Fitting an Antibody to the Charged Surface of a STAS Domain

A protein surface crowded with arginines and aspartates is comfortable in water. A binder that covers it must replace the hydrogen bonds that water supplied, while also fitting the nonpolar patches between the charges. That is the problem posed by this site on a STAS domain-containing protein from Gammaproteobacteria, where charged side chains surround an exposed tryptophan and stretches of accessible loop backbone. All structures and outcomes described here are model predictions, and none comes from an experiment.

The target sequence is: MSGARIVKRQQDELRVEGDLVFETVGPLLSEGVSLFGGGSRITIDLAGVGAIDSAGVALLLEWLSRARERGCSIAFRDVPDALWRIARLSNLDSLLPVAD

The starting antibody Fv is: VH: EVQLQESGPSLVKPSQTLSLTCSVTGDSNTNVRSSWIRKFPGNKLEYMGYIFSVDNINYHPSLKSRISITRDTSKNQYYLQLNSVTTEDTATYYCARGQLRYWGQGTSVTVSS VL: DIVLTQSPATLSVTPGDSVSLSCRASQSVDMFLHWYQQKSHESPRLLIKYASYLRSGIPSRFSGSGSGTDFTLSINSVETEDFGMYFCQQSESDPKTFGGGTKLEIK

Folding the sequences together gives this model.
């Protein structure tokens, strides 16, 4: 079972690497939130994401909620097609801000 | 900023193997979807396949028996190998990454005796 | 394989005209349709992802619409830098496929 991690590439850019599935998303929630600073604009690059399930979509939505609480603007780059399919099935695709 | 550059021969004889390299700068060559696309004379584009990881590779069905896409993370490069080429493989070859967000400049390959 | 049919094959216009380029899929691709521009002697450039999401840095005169089988790329007030080839591409199912292209040329 491959792990997932967050790699800080620049002050305002994070990359997620690995699978975003039920088994991997738990630790990522607080790790990501710890990087959300007030007044900042952060791009979260998803190009390194492999497999995704509904827990992965839930993680992204929770990150959006936590970023709003902290006055942090986040947007996603290179969103995988699989994530869009899951989001579309639940009518959640319009909630994902894109930085492409 | 991410930059991609194709390199390899411009002329290959029929029945030989075409080998191309994509060199990546401005990003690591770790698990990111890394693709090869070609453009035939007449402006027809074909998505040849991608590598995400050693266990996550996808090839166009018409090429599956003779294509290989591989990666060398230590060199920040990935590769196309196309076996048993014919004149119908004459095209401009592009490497691309990030679900086709970043493209190389293209390299022209002619298959001719 | 999903076939993408682009029309017209060639579109001759004067700078300042507004144009629409069509892409029709042989079966539904939902929103998984993307648009690229390729100018002479250049690589393809992503313009629009997922039918309507304009890439950062692309001029707002470009827009995309459609879902399912019928898609449109629109350019309001064509500029001289816009001439070139336009391709649609689907990612709904493998193999991923491109349309045959529309050449936008000066009249």
């Amino acid at each position: 079972m491959s792990g997932a991690r967050i790699v800080k590439r620049q002050q305002d850019e994070l990359r997620v690497e690995g699978d975003l599935v039920f088994e991997t998303v738990g630790p990522l929630l607080s790790e990501g939130v710890s990087l959300f600073g007030g007044g900042s604009r952060i791009t979260i690059d998803l190009a390194g994401v492999g497999a995704i399930d509904s827990a992965g979509v839930a993680l992204l939505l929770e990150w959006l909620s936590r970023a709003r609480e902290r006055g942090c603007s986040i947007a996603f780059r290179d969103v995988p097609d699989a994530l869009w399919r899951i989001a579309r099935l639940s009518n959640l695709d319009s909630l994902l801000p894109v930085a492409d | 900023e991410v930059q991609l550059q194709e390199s390899g021969p411009s002329l290959v004889k029929p029945s030989q193997t075409l080998s191309l390299t994509c060199s990546v700068t401005g990003d690591s060559n770790t698990n990111v979807r890394s693709s090869w696309i070609r453009k035939f004379p007449g402006n027809k584009l074909e998505y040849m396949g991608y590598i995400f990881s050693v266990d996550n590779i996808n090839y166009h069905p018409s090429l599956k028996s003779r294509i290989s896409i591989t990666r060398d993370t230590s060199k920040n490069q990935y590769y196309l190998q196309l076996n048993s080429v014919t004149t119908e493989d004459t095209a401009t070859y592009y490497c691309a990454r990030g679900q086709l967000r970043y493209w190389g400049q293209g390299t022209s390959v002619t298959v001719s005796s | 394989d999903i076939v993408l049919t682009q029309s017209p094959a060639t579109l001759s216009v004067t700078p300042g005209d507004s144009v629409s380029l069509s892409c029709r899929a042989s079966q539904s691709v939902d929103m998984f349709l993307h648009w690229y521009q390729q100018k002479s002697h250049e690589s393809p450039r992503l313009l629009i992802k997922y039918a309507s999401y304009l890439r950062s840095g692309i001029p707002s005169r470009f827009s995309g619409s459609g879902s399912g089988t019928d898609f449109t790329l629109s350019i309001n007030s064509v500029e001289t830098e816009d001439f070139g080839m336009y391709f649609c591409q689907q990612s709904e199912s493998d193999p991923k496929t491109f349309g045959g292209g529309t050449k936008l040329e000066i009249k």

Numbering runs sequentially along each chain and follows no antibody scheme. Antibody residues are labelled heavy-chain or light-chain, and unlabelled residues belong to the target. Each trial modifies the best design so far, called the reference, and is compared with it.

Trial 1 makes the replacement light-chain F32Y in CDR-L1, where the phenylalanine lies against the target's helical residues Asp81, Trp84 and Arg85. The predicted effect is strongly negative, and the starting design remains the reference. The variant has no reliable pose to inspect. Since tyrosine adds only a hydroxyl, the ring may occupy a space with neither room nor a partner for that group.

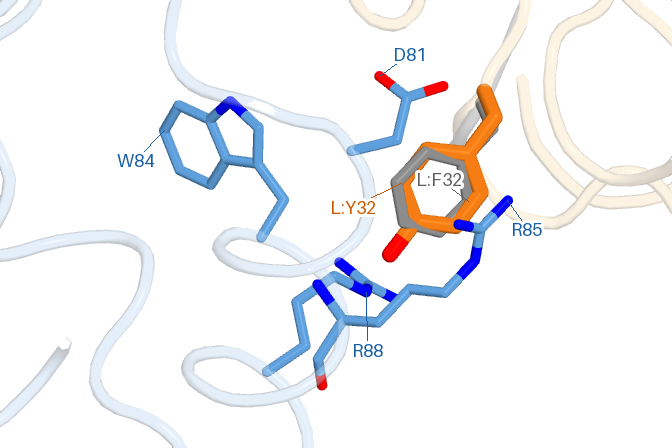
Light-chain F32Y beside target Asp81, Trp84, Arg85 and Arg88, with the old side chain gray, the new one orange and target residues blue. Each close-up shows one of several predicted models, with close polar atoms joined by dashes; a bond that most other predictions lack is treated as absent in the text.

Trial 2 combines heavy-chain R101G in CDR-H3 with light-chain Y50I in CDR-L2. The arginine forms a salt bridge with Asp100 but also presses against the like-charged Arg77. The tyrosine rests on Trp84 and hydrogen-bonds to it, to Asp81 and to the Val79 backbone. The pair is predicted to diminish binding and is dropped. Glycine makes no lasting contact, isoleucine keeps only the packing on Trp84, and heavy-chain Gln99 shifts from Val79 toward Asp78. Lost polar contacts at either position could be responsible.

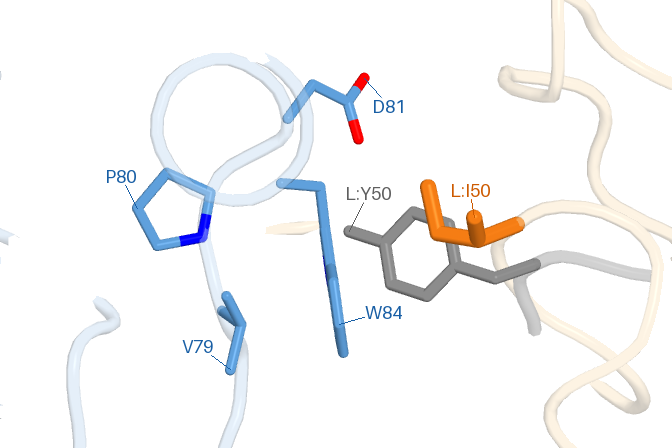
Light-chain Y50I with target Val79, Pro80, Asp81 and Trp84.

In trial 3, light-chain M31F replaces a CDR-L1 methionine that lies across Trp84 and Arg88. The variant is a better predicted binder and becomes the reference. Phenylalanine touches the same residues, so the gain probably lies in the quality of the fit: a flat, rigid ring suits indole and guanidinium groups and gives up less freedom than methionine on binding.

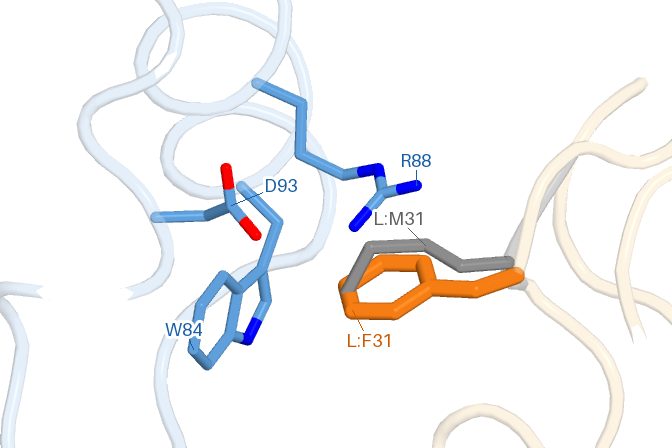
Light-chain M31F with target Trp84, Arg88 and Asp93.

Trial 4 reverses the neighboring charge with light-chain D30R. The aspartate touches Arg88 and forms a salt bridge with it. The replacement is computed to be highly unfavorable and is discarded. The model cannot place the variant with confidence, plausibly because an attraction has become a repulsion beside a helix bearing Arg85 and Arg88.

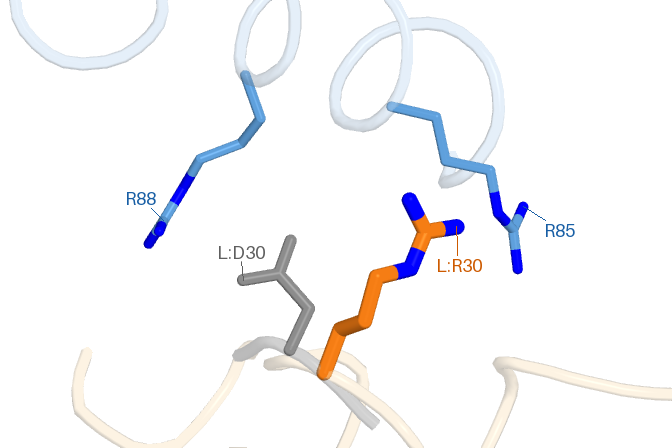
Light-chain D30R with target Arg85 and Arg88.

Trial 5 pairs heavy-chain N29Y in CDR-H1 with light-chain A51V in CDR-L2. Neither original residue touches the target consistently. The predicted effect is positive, and both replacements enter the reference. The tyrosine packs against Arg15, Ala47 and Gly48 and hydrogen-bonds to Arg15 and Asp45 on the target's strands. Heavy-chain Gln99 gains contact with Pro80, while heavy-chain Asp27 gives up its salt bridges to Arg9 and Arg15. The tyrosine is the likelier source of the gain, since the valine stays off the target, but neither is tested alone.

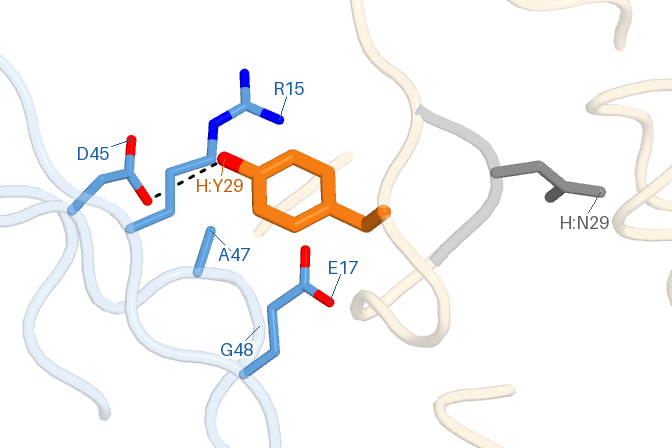
Heavy-chain N29Y with target Arg15, Glu17, Asp45, Ala47 and Gly48, the old binder superimposed on the new pose.

Trial 6 enlarges two rings through light-chain F32W and Y53W. The phenylalanine sits against Asp81, Trp84 and Arg85, and the CDR-L2 tyrosine against Trp84 and Val98. This is a much poorer predicted binder, so the reference stands. Each tryptophan retains its predecessor's partners, but light-chain Phe31 loses Trp84. Crowding around that target side chain is a possible cause, and either ring could contribute.

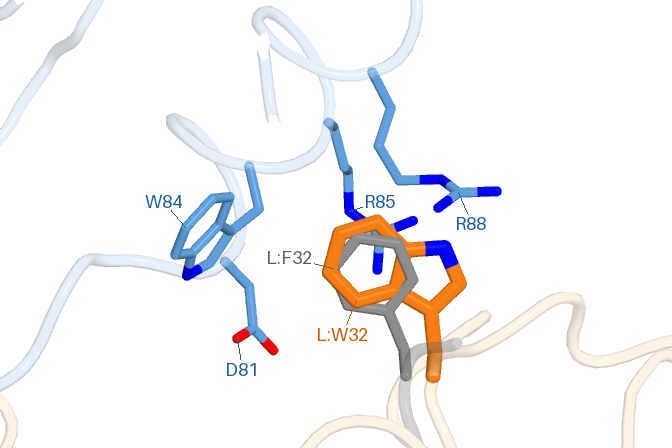
Light-chain F32W with target Asp81, Trp84, Arg85 and Arg88.

Trial 7 introduces light-chain Y50F and S56L, both in CDR-L2. In the reference, the tyrosine hydrogen-bonds to Asp81 and the Val79 backbone while leaning on Trp84, and the serine touches Asp100. Together they are predicted to diminish binding sharply, and neither is kept. Phenylalanine still meets Trp84 but cannot make the hydrogen bonds, and leucine meets Asp100 through a backbone hydrogen bond. The missing hydroxyl probably leaves polar target atoms covered without a partner, although the leucine may share the blame.

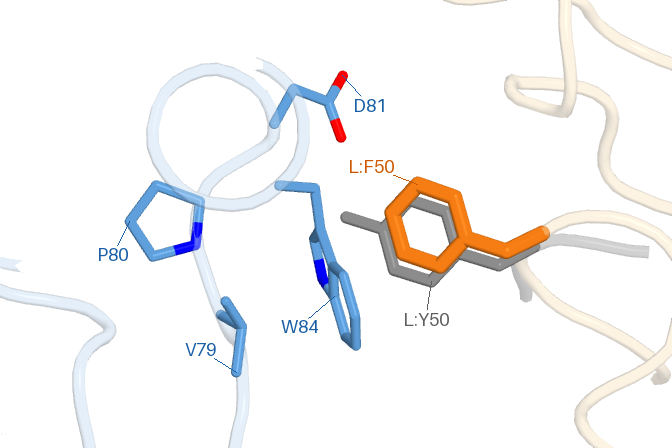
Light-chain Y50F with target Val79, Pro80, Asp81 and Trp84.

In trial 8, light-chain D30A replaces the aspartate paired with Arg88, and light-chain Y50K replaces the tyrosine that engages Val79, Asp81 and Trp84. The combination is computed to be unfavorable and is set aside. Alanine only grazes Arg88. Lysine lies along Trp84 but forms no salt bridge with Asp81, suggesting that an opposite charge does not substitute for a well-placed hydroxyl. The two losses cannot be weighed separately.

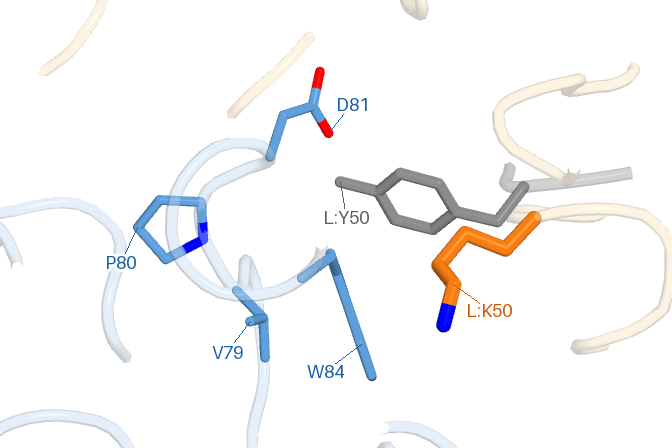
Light-chain Y50K with target Val79, Pro80, Asp81 and Trp84.

Trial 9 makes heavy-chain F52W in CDR-H2 and heavy-chain Q99P in CDR-H3. The phenylalanine covers the loop of Gly48, Val49 and Gly50, while the glutamine touches Pro80 and hydrogen-bonds to the backbone of Val79 and Asp81. The predicted effect is negative by a wide margin, leaving the reference unchanged. Tryptophan covers the same loop, but proline merely rests against Asp78. Proline has no hydrogen-bond donor and restricts the backbone, which makes it the more obvious suspect, though the larger ring is not cleared.

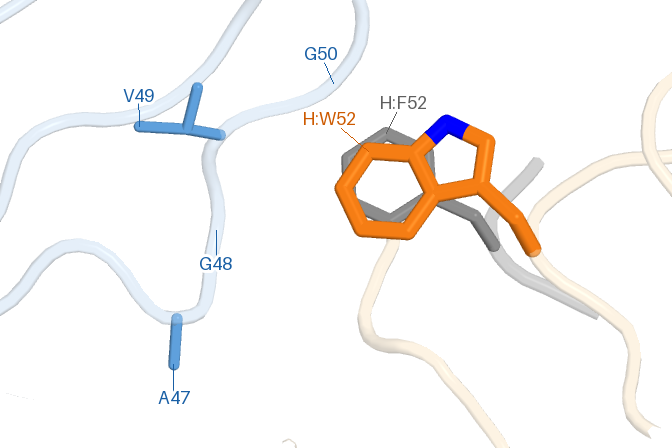
Heavy-chain F52W with target Ala47, Gly48, Val49 and Gly50.

Trial 10 tests light-chain F32Q, putting an amide where the ring meets Asp81, Trp84 and Arg85. Glutamine is computed to be very unfavorable and is not retained. No dependable pose emerges. Taken with the tyrosine and tryptophan variants, this suggests a snug site that needs a nonpolar ring of about phenylalanine's size.

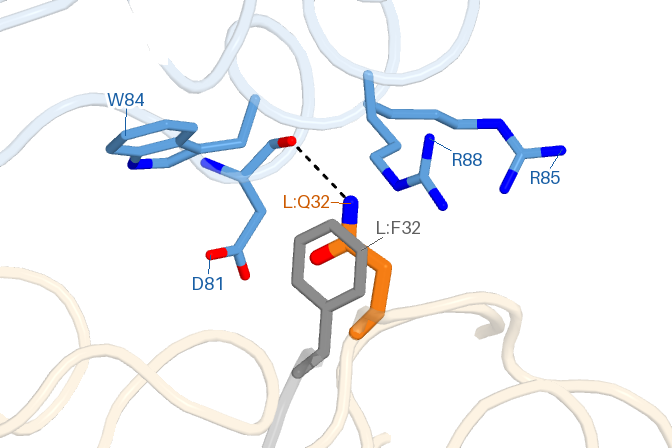
Light-chain F32Q with target Asp81, Trp84, Arg85 and Arg88.

Trial 11 alters CDR-L3 with light-chain S91T and E92R. The serine hydrogen-bonds to Asp81, and both residues use their backbones to bond to Arg85. The result is a poorer predicted binder, and the reference holds. Those hydrogen bonds survive, but the new arginine brings positive charge close to Arg85. Repulsion is a reasonable explanation, with any cost of threonine's extra methyl unresolved.

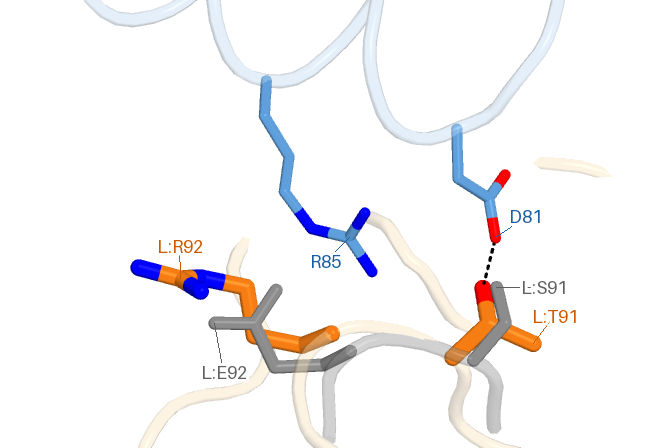
Light-chain S91T and E92R with target Asp81 and Arg85.

Trial 12 changes CDR-H3 through heavy-chain G98T and R101K. The glycine only brushes Asp78, and the arginine now engages Asp100 through a salt bridge and a hydrogen bond to its backbone. The pair is predicted to boost binding and is carried into the reference. Threonine packs against Asp78, and lysine forms salt bridges with both Asp78 and Asp100. Heavy-chain Arg33 also gains a bond to the Gly50 backbone, while heavy-chain Val32 leaves Ala47. Fuller engagement of the acidic patch probably helps, with the credit belonging to the pair.

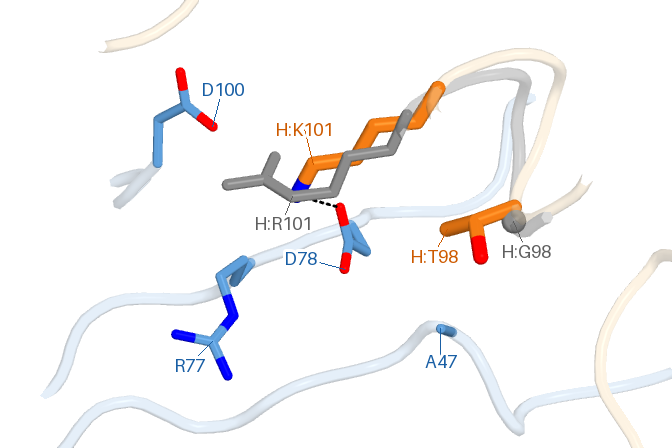
Heavy-chain R101K and G98T with target Ala47, Arg77, Asp78 and Asp100.

Trial 13 joins heavy-chain R33L in CDR-H1 to light-chain D30E. The arginine hydrogen-bonds to the backbone of Val49 and Gly50, and the aspartate pairs with Arg88. The predicted effect is negative, so both original residues stay. Neither new side chain holds a contact with the target. Glutamate preserves the charge yet loses the salt bridge, suggesting that length matters there; leucine may also suit the polar loop backbone poorly.

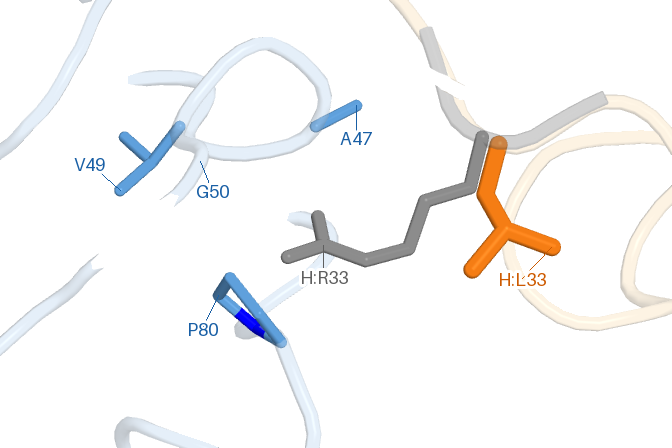
Heavy-chain R33L with target Ala47, Val49, Gly50 and Pro80.

Trial 14 makes light-chain S56R, where the serine touches Asp100 and hydrogen-bonds to it through its own backbone. Predicted binding is essentially unchanged, and the reference keeps serine. Arginine trades the backbone bond for a salt bridge. At the target's probably water-exposed terminus, such an ion pair may be worth no more than what it displaces.

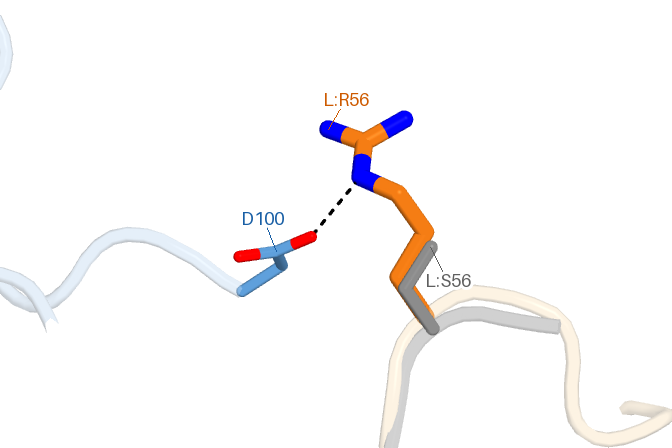
Light-chain S56R with target Asp100.

In trial 15, light-chain F31D replaces the ring lying on Trp84 and Arg88. It is computed to be unfavorable, and phenylalanine stays. Aspartate hydrogen-bonds to Trp84 and forms a salt bridge with Arg88, but the packing on Trp84 disappears, as does the backbone bond from light-chain Ser91 to Arg85. Nonpolar coverage appears to be worth more here than charge pairing, consistent with phenylalanine's advantage over methionine.

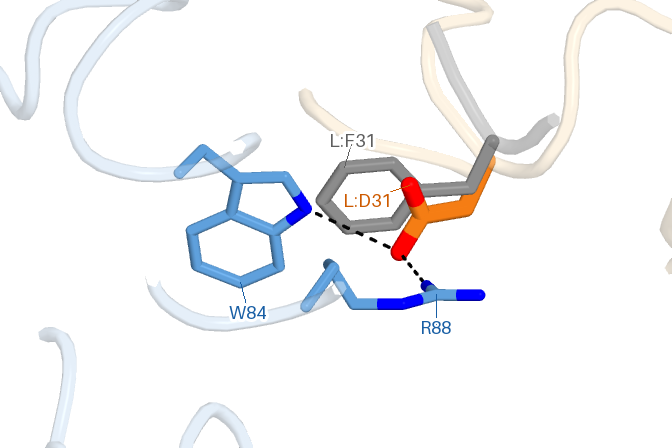
Light-chain F31D with target Trp84 and Arg88.

Trial 16 combines heavy-chain R33K with heavy-chain N58Y in CDR-H2. The arginine bonds to the Val49 and Gly50 backbone, whereas the asparagine has no regular target partner. The predicted effect is about neutral, and the reference is retained. Neither new residue engages the target, though heavy-chain Val32 regains Ala47. The arginine's hydrogen bonds therefore seem dispensable in this setting, so their loss alone may not explain trial 13.

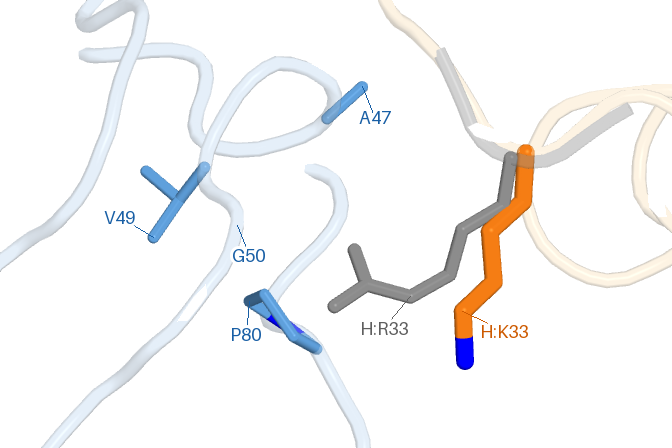
Heavy-chain R33K with target Ala47, Val49, Gly50 and Pro80.

Trial 17 makes heavy-chain F52H and light-chain F32K. The first phenylalanine covers Gly48, Val49 and Gly50, and the second meets Asp81, Trp84 and Arg85. The variant is a far poorer predicted binder and is rejected. Its pose is too uncertain for contacts to be read. Lysine beside Arg85, in a site that has tolerated no other replacement, could suffice to explain this, leaving histidine's effect unknown.

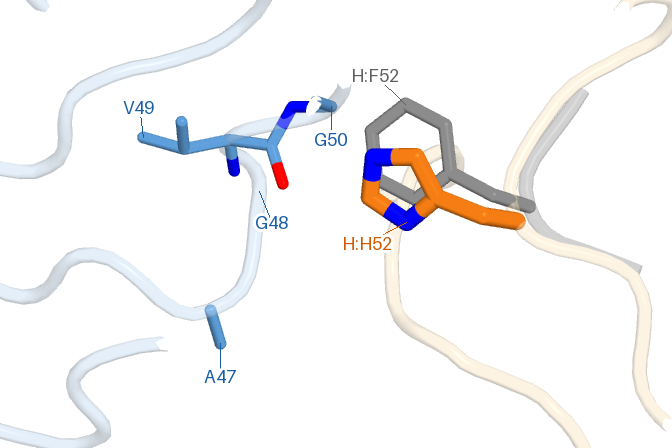
Heavy-chain F52H with target Ala47, Gly48, Val49 and Gly50, the variant superimposed on the earlier design's pose.

The best design overall is the reference from trial 12, carrying heavy-chain N29Y, G98T and R101K and light-chain M31F and A51V. It is a far better predicted binder than the starting antibody, and its interface is modelled with confidence.

Its sequence is: VH: EVQLQESGPSLVKPSQTLSLTCSVTGDSYTNVRSSWIRKFPGNKLEYMGYIFSVDNINYHPSLKSRISITRDTSKNQYYLQLNSVTTEDTATYYCARTQLKYWGQGTSVTVSS VL: DIVLTQSPATLSVTPGDSVSLSCRASQSVDFFLHWYQQKSHESPRLLIKYVSYLRSGIPSRFSGSGSGTDFTLSINSVETEDFGMYFCQQSESDPKTFGGGTKLEIK

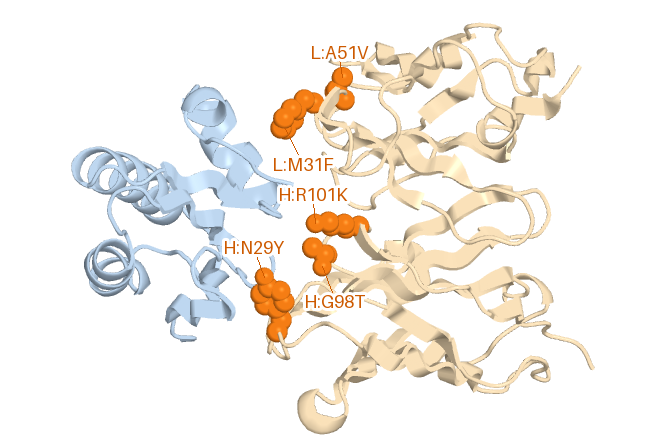
The final complex, with the target pale blue, the binder pale orange and side chains that differ from the start shown as orange spheres.

On the target's helix, the predictions favor nonpolar rings bordered by precisely placed polar groups. Light-chain Phe31 and Phe32 cover Trp84 and the adjacent arginines, and light-chain Tyr50 supplies a hydroxyl to Asp81 and the Val79 backbone. Light-chain Ser91 also bonds to Asp81, and the short acidic light-chain Asp30 pairs with Arg88.

Across the strands and loops, the favored design sets heavy-chain Tyr29 against Arg15 and Asp45, heavy-chain Phe52 over the glycine-rich loop, and heavy-chain Gln99 along the backbone of Val79 and Asp81. Heavy-chain Thr98 and Lys101 together serve the acidic patch of Asp78 and Asp100. Heavy-chain position 33 accepts lysine in the combination tried, and light-chain position 56 accepts arginine, without predicted gain.

The predictions argue against larger or more polar side chains at light-chain position 32, positive charge facing Arg85 or Arg88, and giving up packing on Trp84 for a salt bridge. On evidence from paired replacements, they also favor preserving the hydrogen bonds of light-chain Tyr50 and heavy-chain Gln99.